Client: My target is a core-binding (CB) domain-containing protein from Hyphomicrobiales, possibly just one domain of it.

The target sequence is: MNQLATLSIYPAPVLVTAAGERAAYRFLEFFTAQIRNPNTRRAYAEAVGDFCSWMEARGLPSIAAVGSIHIAAYVEELGHTHSAPTVKQRLAAIRMMFN

The starting nanobody is: EVQLVESGGGLVQTGDSLRLSCAASGSFSSLYDMAWFRQAPGKQRELVARVLFADVTDYADFAKVRFTISRDTAKQTVYLQMSSLRPEDTAVYYCAVKKLGTYYWGQGTQVTVSS

Backbone model:
């Protein structure tokens, strides 16, 4: 039995939980255990949340449905409204979603 | 579309506690960036607290010790627990959601702290 009680301790968005409990656990573990700097954690959380909203607007049902074409499109959009260092930081956060 | 309804405001005395609630309704799947802002008379609206992806929180300096933001994802409701209230906390408190660069706002709930 997967640890459903563990998921209730670490609320995960539907896009992550729809990819499976293991993906949800790994993802939340990253945010709660590996990113120790509070400013970095907030920046990553903001970036990932924005990307999740972007995915939903395009009808993607979970992070498992994300392909290179989606990431390329998102990066292009970010480049129109954000500096290159900001785009790089957001990409780093998004890449960690898929590890 | 997102509609936000705040509740829990009122008149209280210095030192009191108050809990604000904001229920999100409408056609949506998930809300990742929810926040409380406040606006005192003659001042600009300012961030109080945010709850972000994975329940990562962010607080304005004045709120770090005395206020706690939390979220019930199943109800799509965000809360602001305010303690040790002071007259300078008097403001209209607004619930907000940020989605794809756009803020959606509630109508606000008045909090008045008397001395």
């Amino acid at each position: 039995m997967n640890q459903l009680a563990t998921l209730s301790i670490y609320p995960a968005p539907v896009l992550v939980t729809a990819a499976g409990e293991r993906a949800a656990y790994r993802f939340l573990e990253f945010f709660t255990a590996q990113i120790r700097n509070p400013n970095t954690r907030r920046a990553y959380a903001e970036a990932v949340g924005d990307f999740c909203s972007w995915m939903e607007a395009r009808g993607l049902p979970s992070i498992a449905a994300v392909g290179s074409i989606h990431i390329a499109a998102y990066v292009e959009e970010l480049g129109h409204t954000h500096s290159a260092p900001t785009v790089k930081q957001r990409l780093a956060a998004i890449r960690m979603m898929f590890n | 579309e997102v509609q936000l309804v705040e509740s829990g405001g009122g008149l209280v005395q210095t030192g009191d506690s108050l809990r604000l609630s904001c229920a999100a309704s409408g056609s949506f799947s998930s809300l990742y960036d929810m926040a409380w802002f406040r606006q005192a008379p003659g001042k600009q609206r300012e961030l109080v607290a945010r709850v972000l992806f994975a329940d990562v929180t962010d607080y304005a300096d004045f709120a770090k010790v005395r206020f706690t933001i939390s979220r019930d994802t199943a109800k799509q409701t965000v809360y602001l627990q305010m303690s040790s209230l002071r007259p300078e906390d008097t403001a209209v408190y607004y619930c907000a959601v940020k989605k794809l660069g756009t803020y959606y706002w509630g109508q606000g709930t008045q909090v008045t702290v008397s001395s």

How does it sit?

Consultant: Every structure and binding outcome here comes from prediction, not measurement. Numbering runs sequentially along each chain, with no antibody scheme.

The nanobody lies across a mostly helical surface. In CDR2, its Phe53 rests on the target's Pro13, Phe27, Phe31, Ala45, Val48 and Gly49, with binder Leu52, Ala54 and Val56 packed nearby. Binder Arg50 and Asp58 form salt bridges with target Glu46 and Arg42, respectively.

In CDR1, Ser29 and Tyr32 hydrogen-bond to target Glu56, while Asp33 lies near the like charge of target Glu46. In CDR3, Lys99 pairs with target Glu56, and Leu100 lies against target Ser53 and Trp54.

Client: Binder Ser30, in CDR1, only grazes the target's Val14 and Glu56. How would you characterise the effect of S30N?

Consultant: Predicted binding improves. Asn30 packs against target Glu56 and hydrogen-bonds to it through both side chain and backbone, although binder Val56 loses touch with target Arg42. The longer amide probably reaches the carboxylate more easily than serine does. S30N is carried forward.

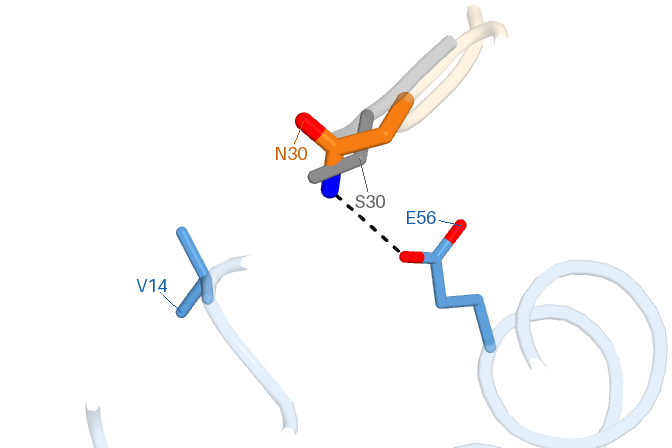
S30N beside target Val14 and Glu56, with the old side chain in gray, the new one in orange and target residues in blue. The close-ups each come from a single predicted structure, whose polar contacts are dashed; the description keeps to bonds found in a majority of the models.

Client: Binder Tyr32 lies against target Pro13, Gly49 and Cys52 and hydrogen-bonds to Glu56. Does Y32W help or hurt?

Consultant: It hurts, according to the prediction. Trp32 keeps target Pro13 and Gly49 but loses Cys52 and Glu56, and binder Asn30 loses its backbone hydrogen bond. Tryptophan is bulkier and has no hydroxyl, so it probably cannot both fit here and reach the acid. Tyr32 stays.

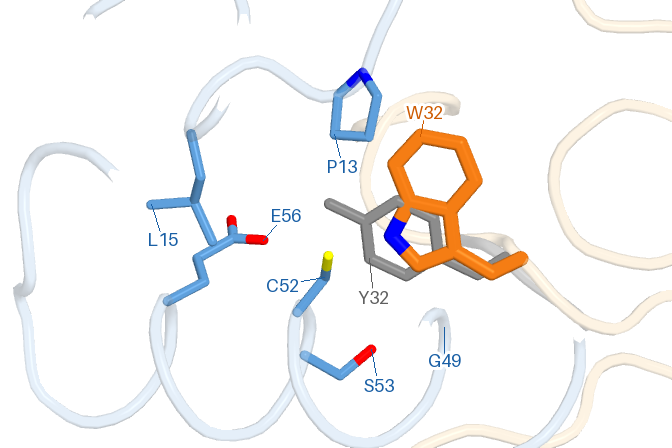
Y32W with target Pro13, Gly49, Cys52 and Glu56.

Client: Ala54 in CDR2 now just brushes target Pro11. What would you expect A54L to do to binding strength?

Consultant: Probably strengthen it. Leu54 packs against target Ala12 and Phe31, so the larger side chain seems to cover nonpolar surface that a methyl group covers poorly. A54L joins S30N in the best design so far.

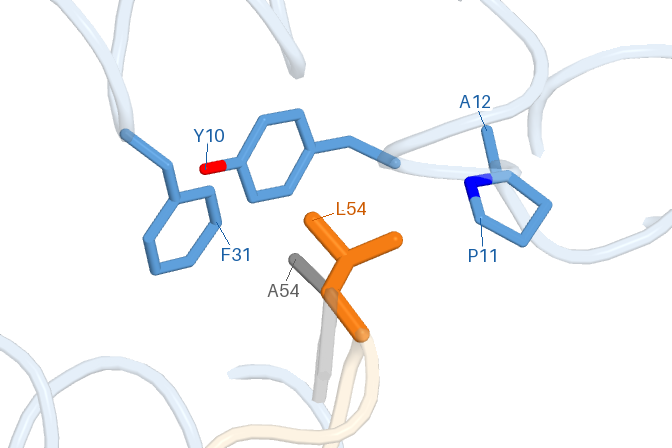
A54L with target Tyr10, Pro11, Ala12 and Phe31.

Client: Lys98 in CDR3 has no consistent contact with the target. What is the effect of K98Y?

Consultant: Predicted binding suffers badly. This design has no reliable docked position, so contacts cannot explain the result. One possibility is that the lysine's charge offsets the nearby acids, binder Asp33 and target Glu46 and Asp50. The best design so far is unchanged.

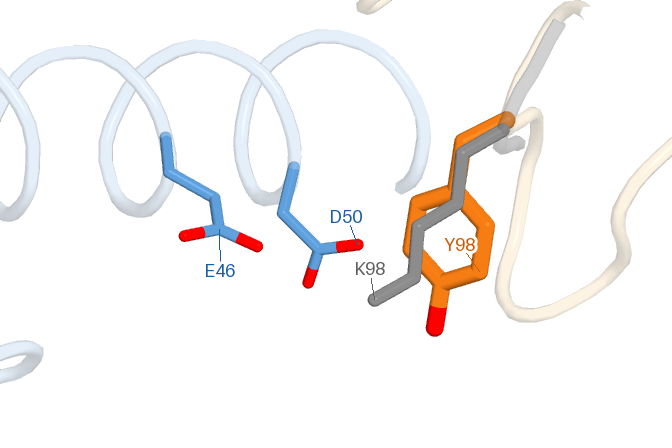
K98Y laid onto the earlier design's pose, with target Glu46 and Asp50.

Client: Next door, binder Lys99 now only skims target Ser53 and Glu56. Does K99Q help or hurt?

Consultant: Neither, as modelled. Gln99 still skims target Ser53, and binder Ser29 settles against target Glu56. The lysine's starting salt bridge has already faded, which may be why its charge is dispensable. The substitution is not adopted.

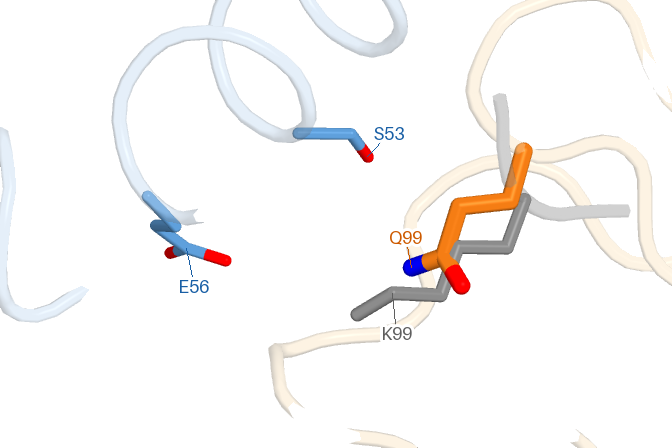
K99Q with target Ser53 and Glu56.

Client: Ser29 in CDR1 has only a light contact with target Glu56. What do you expect from S29F?

Consultant: Probably much weaker binding. The prediction cannot place this design with confidence, so any reason is a guess. A large nonpolar ring may crowd the polar contacts around that glutamate or distort the loop. Ser29 remains.

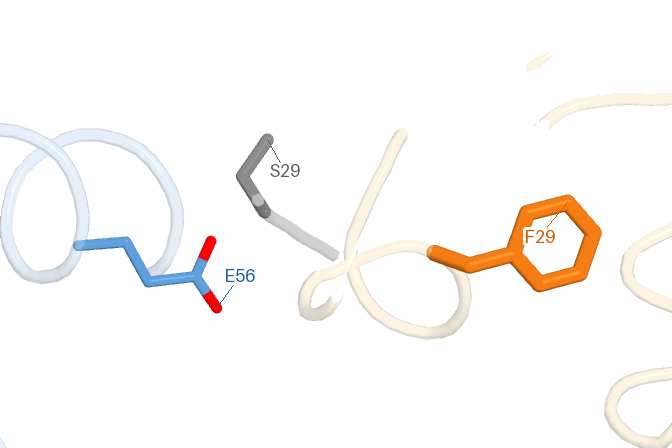
S29F laid onto the earlier design's pose, with target Glu56.

Client: Binder Asp58 packs against target Arg42 and forms a salt bridge with it. How does D58T affect binding?

Consultant: Computed binding suffers severely, and no dependable pose emerges. Threonine cannot supply the negative charge that the arginine pairs with, which suggests this bridge helps anchor CDR2. Asp58 is kept.

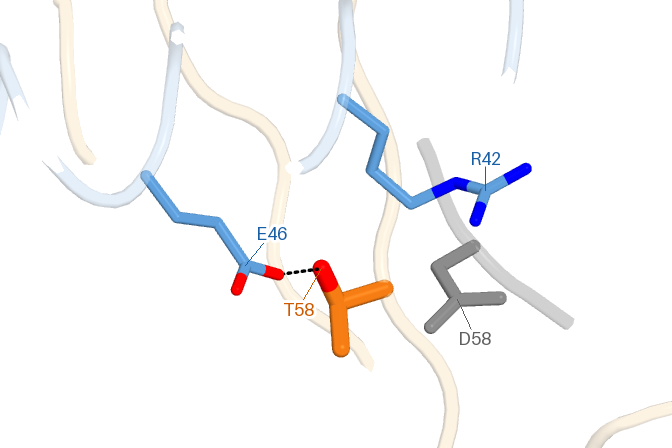
D58T with target Arg42 and Glu46.

Client: Back to binder Tyr32, with its ring on target Pro13, Gly49 and Cys52 and its hydrogen bond to Glu56. Does Y32N help or hurt?

Consultant: It is predicted to hurt a great deal. Asn32 hardly reaches even target Pro13. Binder Asn30 loses a hydrogen bond to target Glu56, and binder Leu52 and Phe53 let go of target Arg42 and Gly49. New contacts, from binder Leu54 to target Tyr10 and binder Lys99 to target Glu56, do not compensate.

With tryptophan also faring worse, the site seems to need both tyrosine's shape and its hydroxyl, so Tyr32 stays.

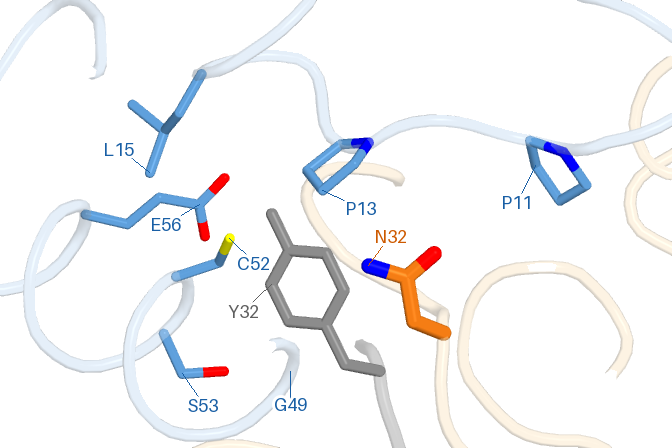
Y32N with target Pro13, Gly49, Cys52 and Glu56.

Client: Binder Phe53 fills the patch formed by target Pro13, Phe27, Phe31, Ala45, Val48 and Gly49, and binder Leu100 rests on target Ser53 and Trp54. What would you expect of F53W/L100T?

Consultant: Probably a large loss of binding strength. Trp53 gains target Leu28 but loses Gly49, Thr100 keeps the leucine's partners, and binder Leu54 picks up target Tyr10. The larger ring may sit awkwardly in the patch, but the contacts change little and neither substitution is tested alone, so I cannot assign the blame. Neither is kept.

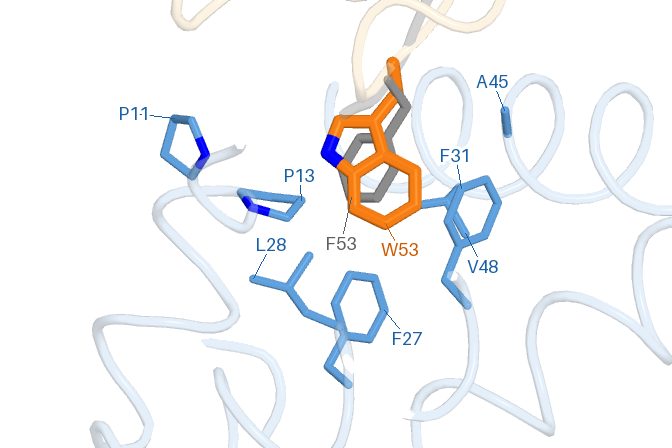
F53W with target Pro13, Phe27, Leu28, Phe31, Ala45 and Val48.

Client: Arg50 in CDR2 lies against target Glu46 in a salt bridge. How would you characterise R50Y?

Consultant: Predicted binding suffers heavily, and the docking becomes uncertain. Tyrosine offers bulk but no positive charge, so the lost bridge is the likely cause. Arg50 is retained.

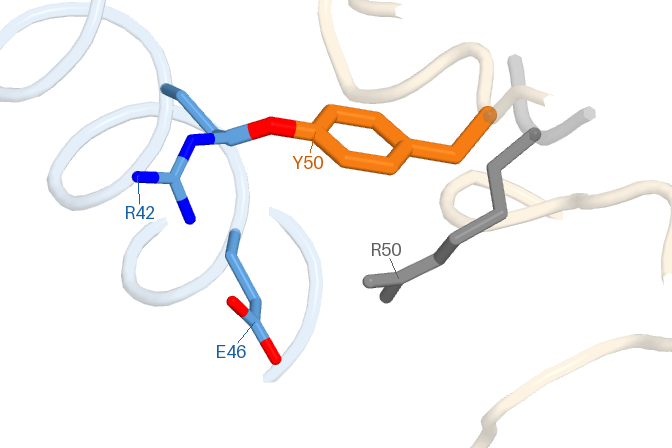
R50Y with target Arg42 and Glu46.

Client: Does R50G, which removes that same side chain from target Glu46, help or hurt?

Consultant: It hurts greatly in the prediction, again with no trustworthy pose. Glycine cannot crowd its neighbours, so the tyrosine's bulk is unlikely to be the whole story. Both remove the charge, and this one is also set aside.

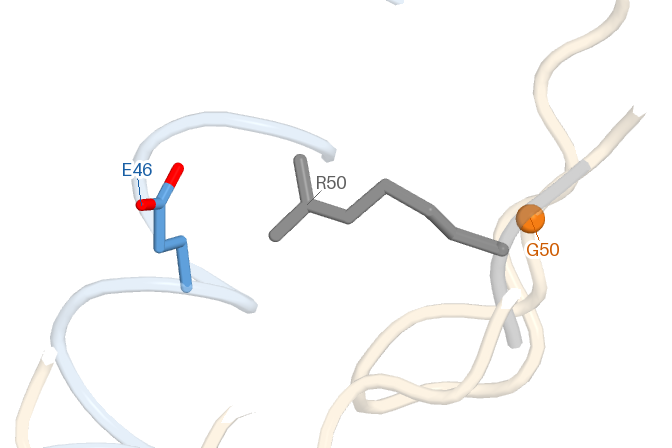
R50G with target Glu46.

Client: And R50S, with a small polar group replacing the arginine that bridges to target Glu46?

Consultant: I would expect much weaker binding. Ser50 makes no lasting contact with the target. Aromatic, tiny and polar replacements all fare poorly, which points to a need for arginine's reach and charge. Arg50 stays.

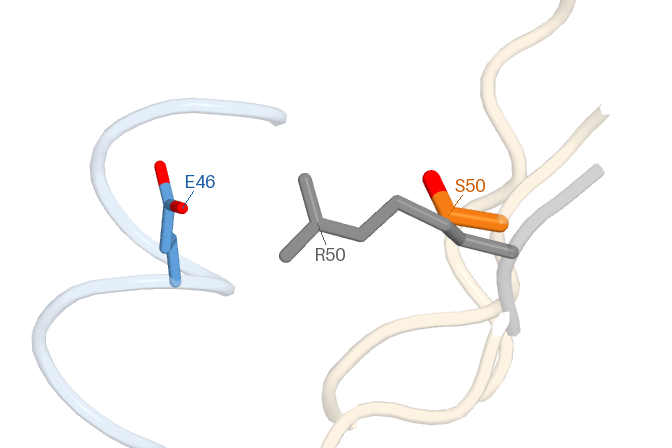
R50S with target Glu46.

Client: Binder Leu54 lies against target Ala12 and Phe31. What effect does L54Y have?

Consultant: Predicted binding is essentially unaltered. Tyr54 packs against target Leu28 instead, and binder Phe53 gains target Cys52. One nonpolar contact seems to substitute for another, so having more bulk than alanine may matter more than exact shape. Leu54 remains in the best design so far.

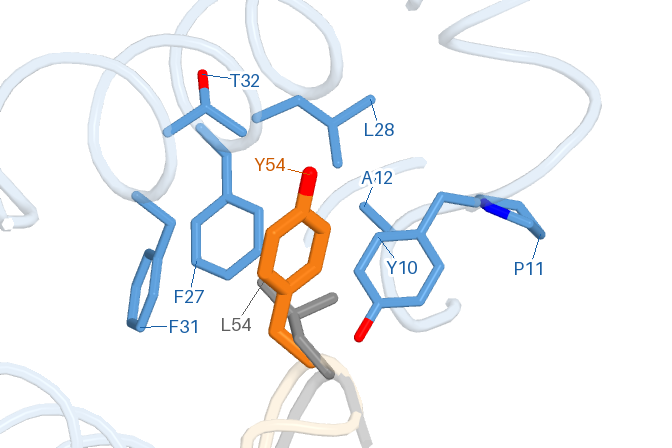
L54Y with target Ala12, Leu28 and Phe31.

Client: Neither Asp33 in CDR1 nor Lys98 in CDR3 holds a stable contact with the target. Does D33N/K98Y help or hurt?

Consultant: It helps, by the prediction. Asn33 hydrogen-bonds to the backbone of target Glu46 and packs against Glu46 and Gly49. Tyr98 lies against target Glu46, Asp50 and Arg90 and hydrogen-bonds to His82 and Arg90. Binder Phe53 also gains target Val16 and Cys52.

K98Y alone fares far worse, so Asn33 changes what the tyrosine can do. Plausibly, removing the aspartate relieves repulsion from the target's acids and makes the lysine's charge unnecessary. D33N is not tested alone, so its own benefit is unknown. Both are carried forward.

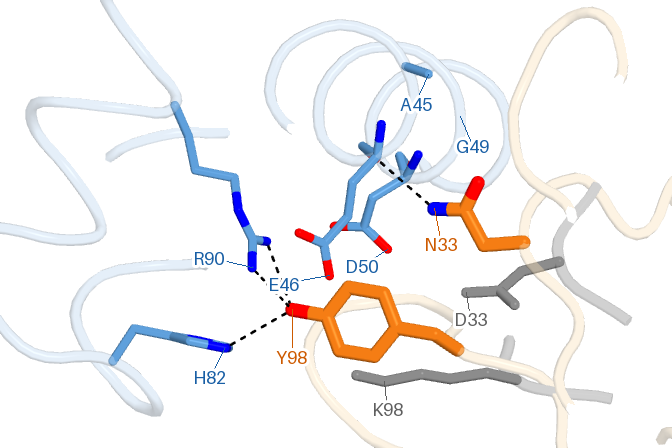
D33N/K98Y with target Glu46, Gly49, Asp50, His82 and Arg90.

Client: Binder Leu100 now packs against target Trp54, and its backbone hydrogen-bonds to target Asp50. What would you expect L100D to do?

Consultant: Probably nothing much. Asp100 loses the packing but keeps the backbone bond, and binder Gly101 gains a backbone hydrogen bond to target His82. The main chain seems to do the useful work here. The substitution is not adopted.

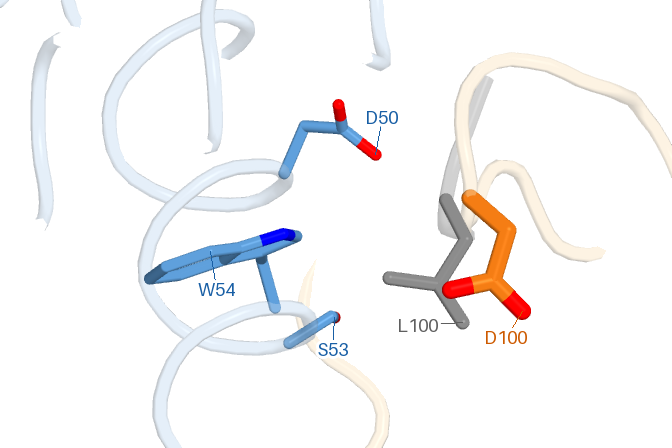
L100D with target Asp50, Ser53 and Trp54.

Client: How about L100Q, replacing the same leucine beside target Asp50 and Trp54?

Consultant: Computed binding is about the same. Gln100 also keeps the backbone bond and gives up target Trp54, while binder Phe53 loses target Cys52. That supports the idea that this side chain matters little in the current design. Leu100 stays.

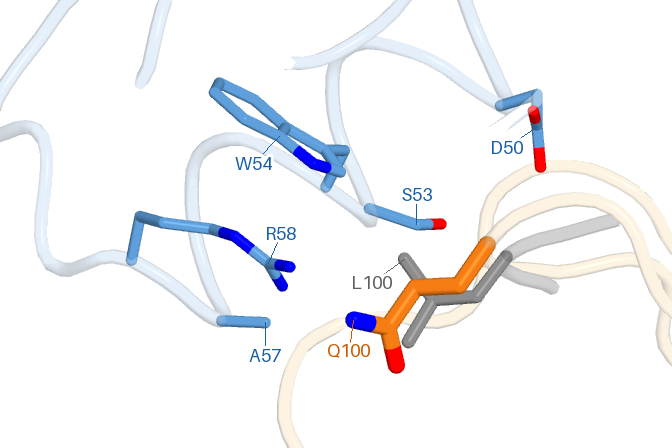
L100Q with target Asp50, Ser53 and Trp54.

Client: Thr57 in CDR2 makes only glancing contact with target Arg42. Does T57G help or hurt?

Consultant: Neither, in the prediction. Gly57 has the same faint contact, and binder Phe53 slips off target Cys52. The threonine side chain apparently contributes little, and the substitution is not taken up.

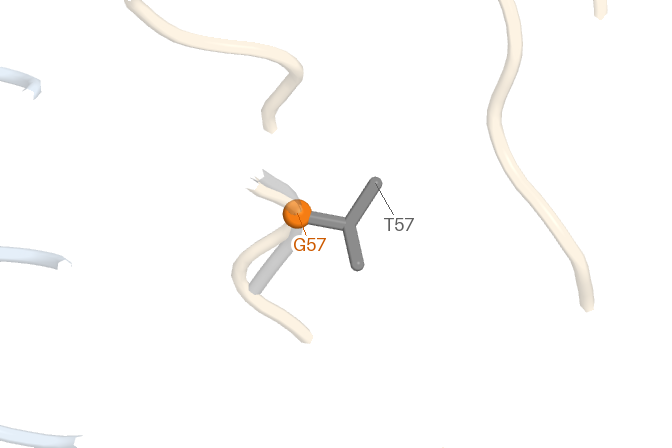
T57G, with no target residue close enough to be drawn.

Client: Which design is best overall?

Consultant: The one carrying S30N/D33N/A54L/K98Y. It is predicted to bind far better than the starting nanobody, and its interface is modelled with confidence.

Its sequence is: EVQLVESGGGLVQTGDSLRLSCAASGSFSNLYNMAWFRQAPGKQRELVARVLFLDVTDYADFAKVRFTISRDTAKQTVYLQMSSLRPEDTAVYYCAVYKLGTYYWGQGTQVTVSS

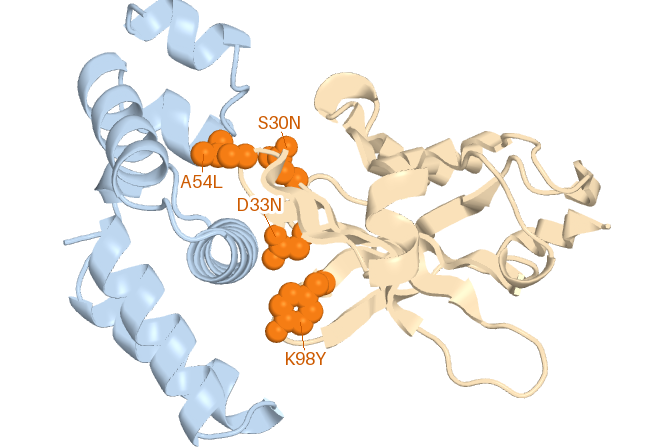
The whole final complex, with the target in pale blue, the binder in pale orange and the side chains that differ from the start as orange spheres.

Client: What does this target want from a binder?

Consultant: The predictions favor a nonpolar centre with matched charges beside it. Binder Phe53 covers the patch around target Phe27, Phe31 and Val48, supported by leucine or tyrosine at binder position 54. Binder Arg50 and Asp58 pair with target Glu46 and Arg42, and every replacement tried for either is costly.

Around target Glu56, they favor hydrogen-bonding side chains that fit, namely binder Asn30 and Tyr32. Near target Glu46, Asp50, His82 and Arg90, they favor binder Asn33 and Tyr98 together. Binder positions 57, 99 and 100 tolerate the single substitutions tried.

They argue against breaking either salt bridge, putting a bulky ring at binder position 29, swapping Tyr32 for a larger or smaller residue, combining F53W with L100T, or introducing Tyr98 while the binder still has Asp33.